Side-chain swaps in a minibinder against a Campylobacter DUF2018 protein

The target is a DUF2018 domain protein from Campylobacter, and the sequence used here may be a single domain of it. The site of interest is mostly helical and mixes hydrophobic side chains with charged and polar ones.

Target sequence: MIFDDIFGGEPRDKFFDIVYNANRNIVENEIENLFIELVALRELAESSGITQTQIDSFKALNPQAIKDGLNDIYIDITGKILTQNE

Starting binder, 74 residues: SGLLLLYAEQLAAIKEIVRANPGDPAKRREAIGMLSELKALTEAVEPKSKEEERAKRRLIMEIIFNRLWYKRAQ

Folding the sequences together gives this model.
Amino acid sequence: MIFDDIFGGEPRDKFFDIVYNANRNIVENEIENLFIELVALRELAESSGITQTQIDSFKALNPQAIKDGLNDIYIDITGKILTQNE
Amino acid sequence: SGLLLLYAEQLAAIKEIVRANPGDPAKRREAIGMLSELKALTEAVEPKSKEEERAKRRLIMEIIFNRLWYKRAQ
Repeated sequence: MIFDDIFGGEPRDKFFDIVYNANRNIVENEIENLFIELVALRELAESSGITQTQIDSFKALNPQAIKDGLNDIYIDITGKILTQNE
Repeated sequence: SGLLLLYAEQLAAIKEIVRANPGDPAKRREAIGMLSELKALTEAVEPKSKEEERAKRRLIMEIIFNRLWYKRAQ
């Protein structure tokens, strides 16, 4: 059974609905936490010798991995925001 | 992943109760309670793979999303 058939709607759409309608401070905090994670990953990647060319090549060659990772992020952040509103 | 699939099917059944009874606040209150129990059951599942971890997170997000929707009475 495909979970998408059961749940209805895409994770992206639910995420942006919550971003526009949830408590502003909660949304800002969670988005800032995501940016902090990106900054830390960027620093570690640079210190490990990963170049922007390698990153761009990964994105171009792995569109399904990018799609799956985006959906994971949308689901994860939406769940965190919703849990704080409980 | 048998438990997570079962719980996903239970979510669908709860949604159908509300869909079949539009404008019935007692059915919405009942659904909210069932979703709270389903959330606890889902949280207790110990995922054995990355795929199960994703399924569990998706299901928990969907439960909370629908519970919020029913509380807002839209």

On the target, the site takes in residues from F3 to A22, near the N-terminus, and from D72 to E86, at the C-terminus. Every structure and binding outcome below is computed rather than measured. Each round makes a swap in the parent, meaning the best design so far, and compares the variant with it. A swap is carried forward only if it improves predicted binding.

1. How does R58N, in the binder's third helix, affect binding to the target? Result: Predicted binding suffers. The swap trades a long, positive side chain for a short, neutral amide. Neither the starting design nor this variant can be placed reliably on the target, so contacts cannot explain the decline. R58 stays.

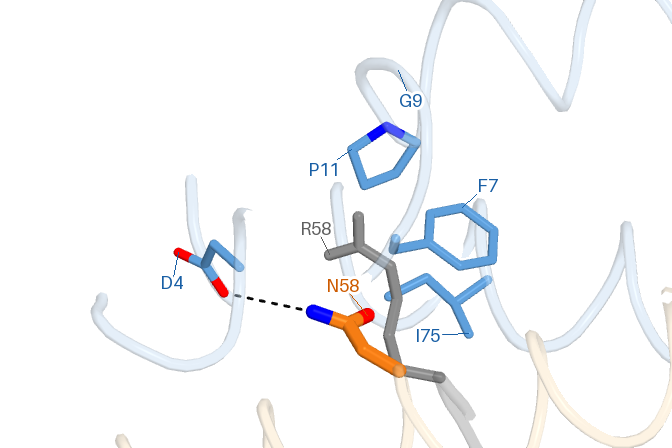
R58N with the old side chain in gray, the new one in orange, and target residues D4, F7, G9, P11 and I75 in blue. These views use one predicted model apiece and draw its polar contacts as dashes; a bond that most other predictions lack is treated as absent in the text.

2. Is the R67K variant predicted to bind the target more strongly? Result: No, it appears comparable. Lysine preserves the positive charge at this third-helix position. The binder's placement is still uncertain, and the swap is not kept.

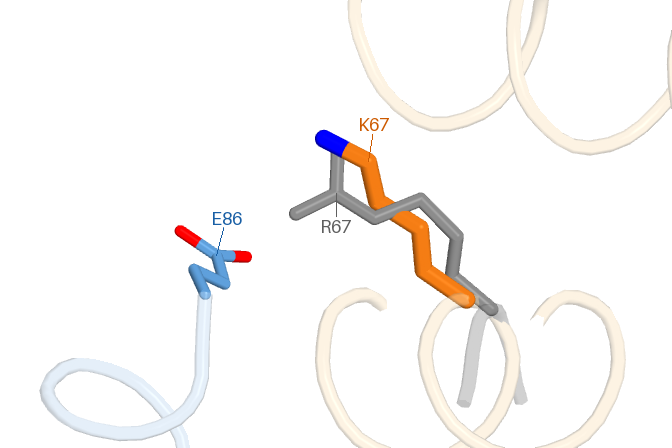
R67K beside target E86.

3. Does E62I disrupt the binder's association with the target? Result: Yes, association is predicted to weaken. An acidic side chain on the third helix becomes branched and hydrophobic, but there is no dependable model of either complex to show why that matters. E62 stays.

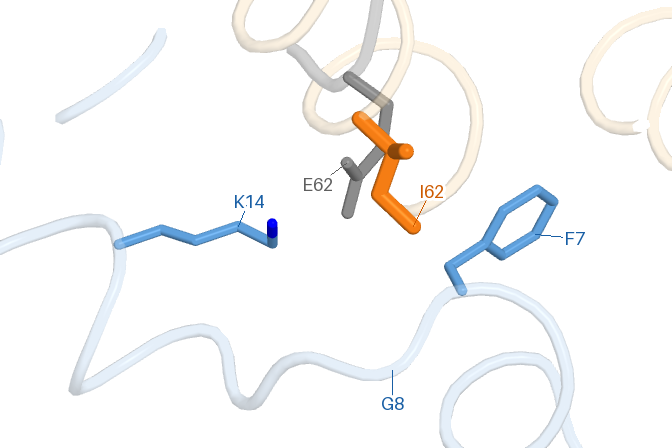
E62I with target F7, G8 and K14.

4. What is the expected effect of M61I on binding? Result: It is expected to diminish binding. Isoleucine is less flexible than methionine and less suited to a helix, which may count at this third-helix position, though the binding mode is too uncertain to tell. M61 stays.

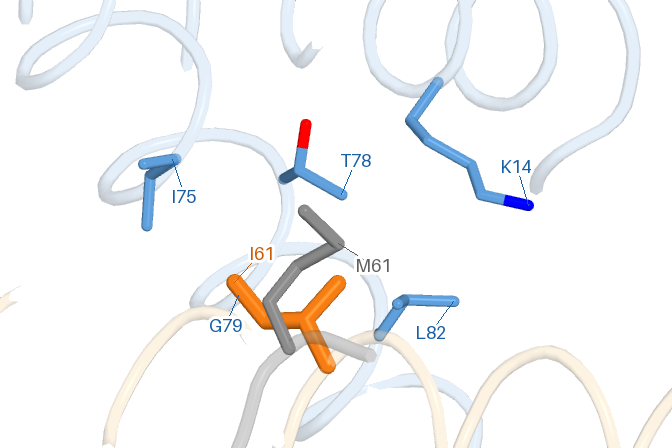
M61I with target K14, I75, T78, G79 and L82.

5. What does E9Y, in the binder's first helix, do to binding? Result: Predicted binding is essentially unaltered. Exchanging an acid for an aromatic ring here leaves the binder without a settled position on the target. The starting design remains the parent.

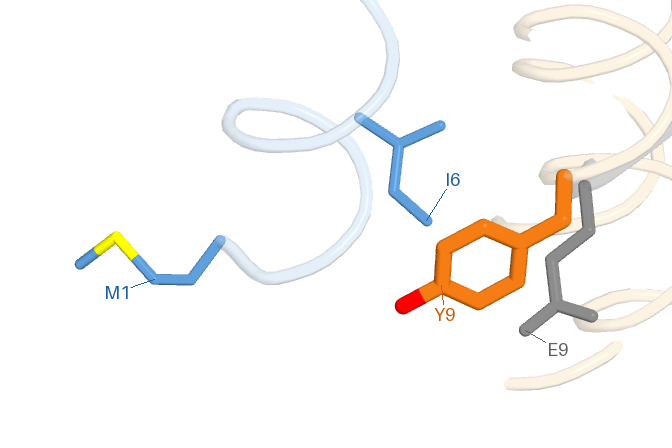
E9Y with target M1 and I6.

6. Is the F65Y variant predicted to bind more strongly? Result: Yes, it appears to. The binder now has a well-defined place on the target, with Y65 on its third helix lying against target K14 and I18 and hydrogen bonding to target D17. Tyrosine differs from phenylalanine only by a hydroxyl, so that bond plausibly helps fix the helix in position. This variant becomes the parent.

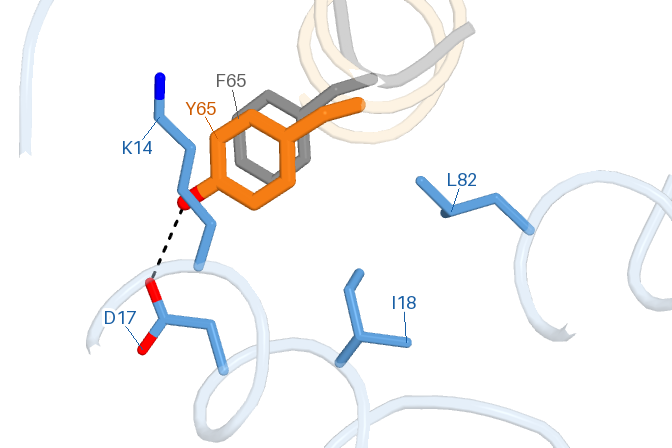
F65Y with target K14, D17, I18 and L82.

7. Does R67K, made in the new parent, disrupt association? Result: No, modelled association is about the same. Arginine and lysine each form a salt bridge with target E86, suggesting that either positive side chain serves. Binder L68 also comes into contact with target L82, without evident benefit. The parent keeps R67.

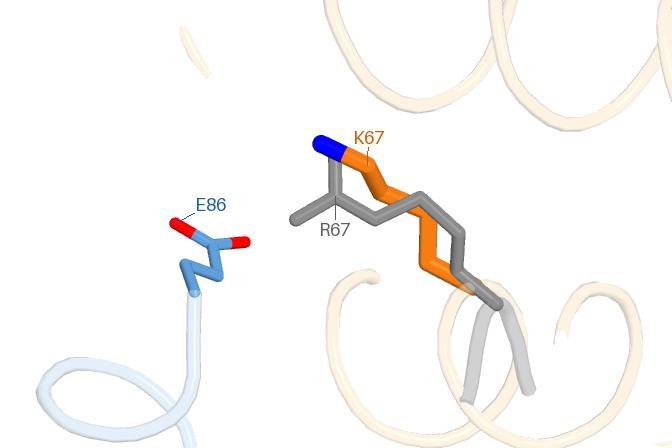
R67K near target E86.

8. What effect is G23D expected to have on binding? Result: It is expected to have no appreciable effect. The position lies in a binder loop, where neither glycine nor aspartate makes lasting contact with the target. The added charge seems to have no partner across the interface, and the swap is set aside.

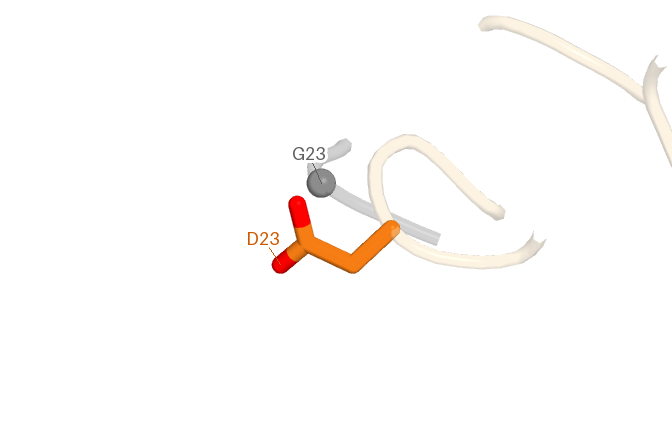
G23D, with no target residue close enough to draw.

9. How does R54I affect binding? Result: Predicted binding is much the same. On the binder's third helix, R54 rests against target D72 and forms a salt bridge with it, whereas isoleucine touches target M1 instead. Either the bridge contributes little or the new hydrophobic contact makes up for it. R54 stays.

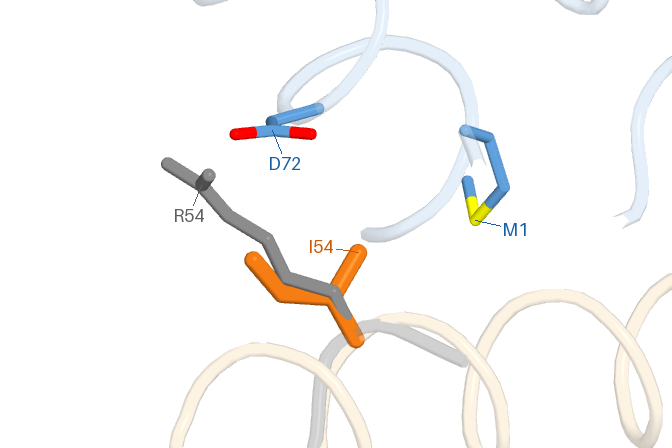
R54I with target M1 and D72.

10. Is the A55E variant predicted to bind more tightly? Result: No, it appears comparable. Alanine and glutamate at this third-helix position both touch target F3. The glutamate's methylene groups may stand in for the alanine methyl, while its charge finds no partner on the target. The parent is unchanged.

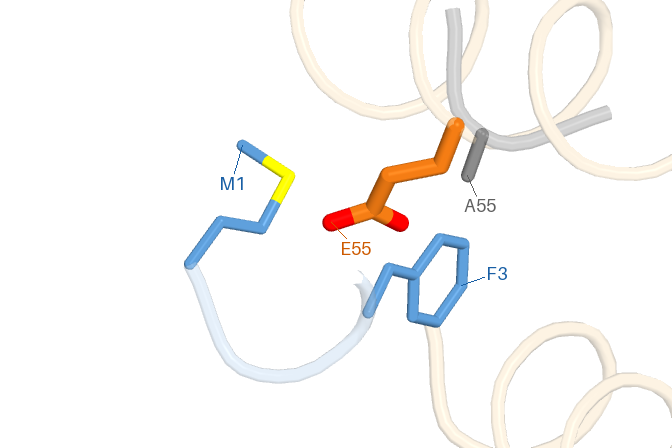
A55E with target M1 and F3.

11. Does I64M disrupt the binder's association with the target? Result: No, association is predicted to improve greatly. Binder I64, on the third helix, touches target L82 and E86. Methionine keeps these contacts and also reaches target G79. A glycine leaves a hollow on a helix surface, and the longer, unbranched side chain probably fills it better. Elsewhere, binder M61 loses contact with target K14 and binder L68 meets target L82, though that gain brings no benefit in round 7. The parent now carries I64M/F65Y.

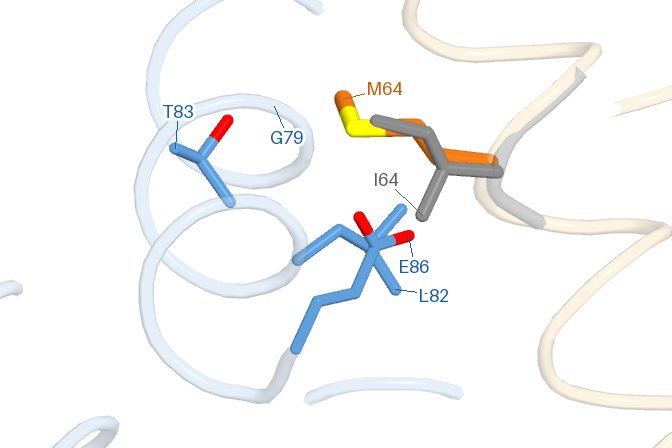
I64M with target G79, L82, T83 and E86.

12. What is the expected effect of Y65L? Result: It is expected to diminish binding sharply. Leucine still touches target K14 and I18, and adds target L82, but gives up both the packing and the hydrogen bond with target D17. Binder L68 also loses target L82, and a new salt bridge from binder R57 to target D76 does not compensate. As with phenylalanine, hydrophobic contact alone seems insufficient here. Y65 stays.

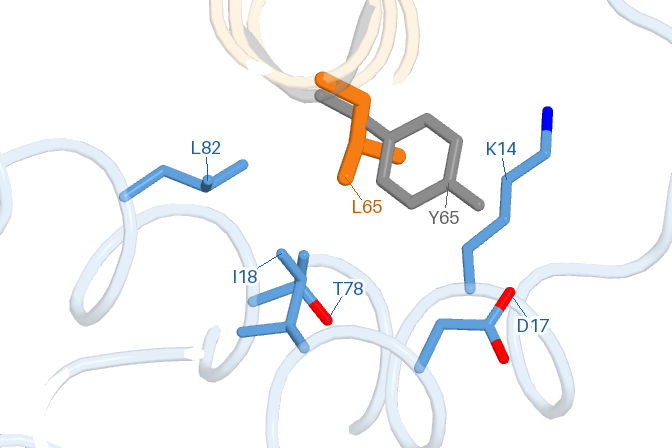
Y65L with target K14, D17, I18, T78 and L82.

13. What does R58K do to binding? Result: Predicted binding suffers. Binder R58 forms a salt bridge with target D4 and lies against target F7, P11 and I75, despite sitting near the like charge of target K14. Lysine keeps F7 and I75 and picks up target M1, but loses D4 and P11. Since the charge is unchanged, arginine's reach and broad, flat tip are the likely advantage. R58 stays.

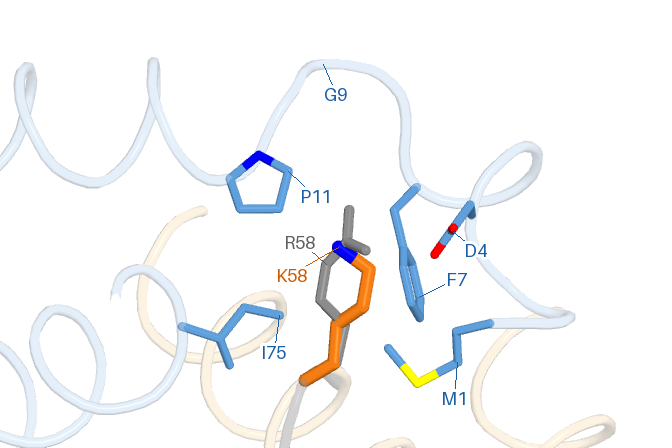
R58K with target M1, D4, F7, P11 and I75.

14. Is the R58Y variant predicted to bind more strongly? Result: No, it appears comparable. Tyrosine retains the contacts with target F7, P11 and I75, adds target M1, and replaces the salt bridge to target D4 with a hydrogen bond. Binder R57 also pairs with target D76. Positive charge at binder position 58 thus seems dispensable if the side chain still reaches P11 and bonds to D4. With no clear gain, the parent keeps R58.

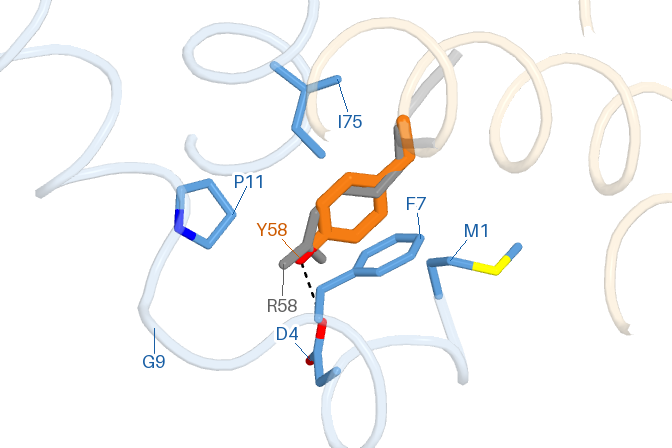
R58Y with target M1, D4, F7, P11 and I75.

15. Does R58M disrupt association? Result: Yes, modelled association is weaker. Like lysine, methionine touches target M1, F7 and I75 but misses D4 and P11. Binder L4 also loses contact with target F3. This supports the reading that length and a polar tip are needed together, which would fit the short asparagine of round 1 as well. The swap is dropped.

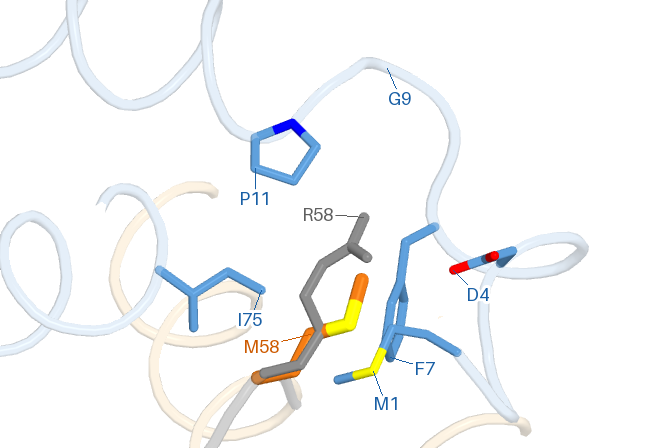
R58M with target M1, D4, F7, P11 and I75.

16. What effect is E62W expected to have? Result: It is expected to diminish binding greatly. Binder E62 lies against target F7 and K14 and forms a salt bridge with that lysine. Tryptophan touches the same residues but cannot pair with the charge. The binder's first helix loses contacts too: L4 and L5 with target F3, and A8 with target I6. The missing bridge could also account for E62I in round 3, and here the bulky ring may additionally push the surfaces apart. E62 stays.

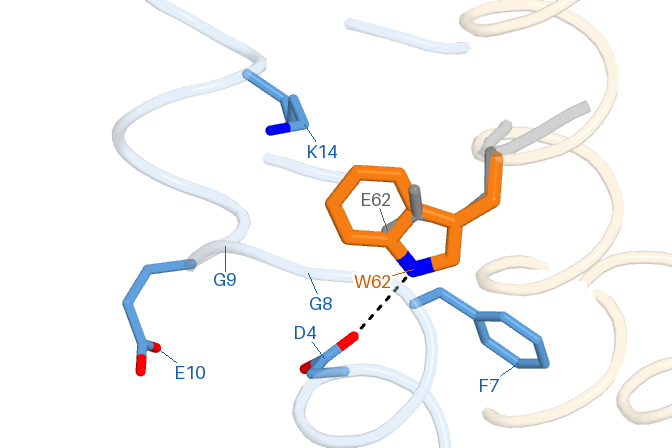
E62W with target D4, F7, G8, G9, E10 and K14.

17. How does Y65E affect binding? Result: Predicted binding suffers badly. The parent's tyrosine contacts target K14, D17 and I18, but the variant can no longer be positioned with confidence, so its contacts are unknown. One reasonable inference is that glutamate removes the ring's packing surface while bringing a negative charge toward target D17. Y65 stays.

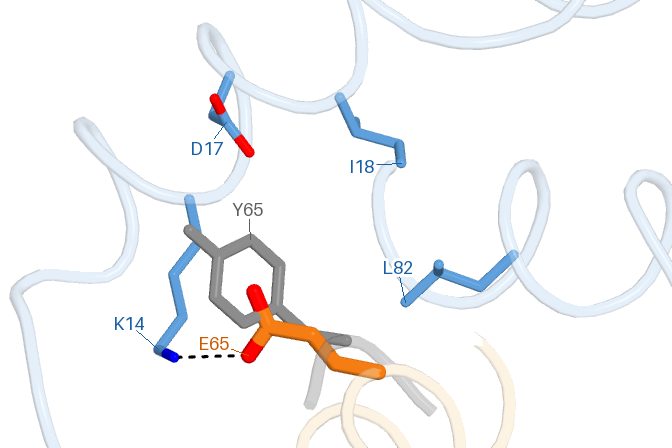
Y65E with target K14, D17, I18 and L82.

18. Is the L68F variant predicted to bind the target more strongly? Result: Yes, it appears to bind more strongly. Binder L68, late in the third helix, touches only target L82. Phenylalanine keeps that contact and extends to target I18, N21 and A22, so the larger ring probably helps by spanning the N-terminal and C-terminal parts of the site. Binder R57 gains a salt bridge with target D76, while binder Y65 stops packing against target D17 but retains its hydrogen bond. The swap is kept.

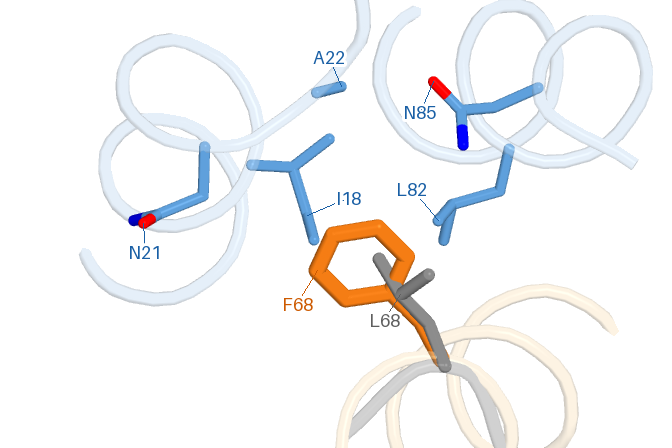
L68F with target I18, N21, A22, L82 and N85.

The best design of the series is I64M/F65Y/L68F. It is predicted to bind far better than the starting design, and its interface is modelled with confidence.

Final binder sequence: SGLLLLYAEQLAAIKEIVRANPGDPAKRREAIGMLSELKALTEAVEPKSKEEERAKRRLIMEIMYNRFWYKRAQ

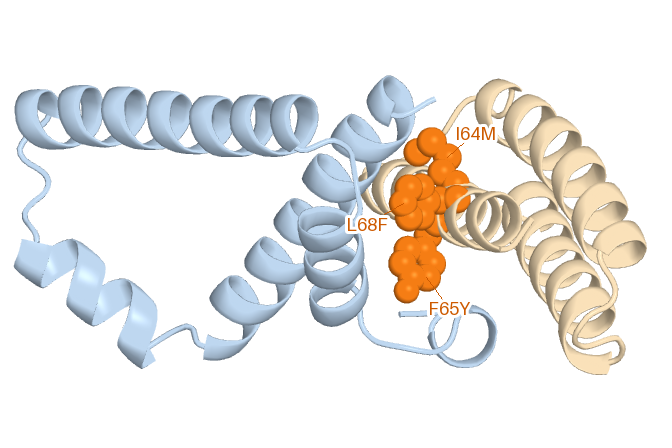
The whole final complex, with the target in pale blue, the binder in pale orange, and the I64M/F65Y/L68F side chains as orange spheres.

What does this target want from a binder? The predictions favor a helix that covers the site's hydrophobic residues while supplying partners for the charged ones among them. Here the binder's third helix does most of that work. Position 64 favors flexible methionine, which reaches target G79 and L82. Position 65 favors tyrosine, with its ring against target K14 and I18 and its hydroxyl bonded to target D17. Position 68 favors an aromatic ring broad enough to link target I18, N21 and A22 with L82. Position 62 favors an acid facing target K14. Position 58 takes arginine or tyrosine, each able to cover target F7, P11 and I75 while bonding to target D4.

Other contacts surround this core in the final model, though their individual worth is untested. Binder L4, L5, A8, L11 and L59 cover the patch formed by target F3, I6 and F7, and binder K15 hydrogen bonds to the backbone of target F7. At the other end, binder W69 and R72 meet target N21. Binder positions 54, 55 and 67 also touch the target but tolerate the swaps tried, as does position 23 away from the interface.

The predictions argue against losing the hydroxyl-bearing ring at binder position 65, replacing the acid at 62 with a hydrophobic side chain, or putting asparagine, lysine or methionine at 58. They also disfavor isoleucine in place of methionine at 64 and at 61, which lies against target I75 and T78, although the evidence at 61 comes from designs whose placement is uncertain. At these core positions, matching charge or hydrophobicity alone appears insufficient, and the favored side chains also have the reach and shape to meet their partners on the target.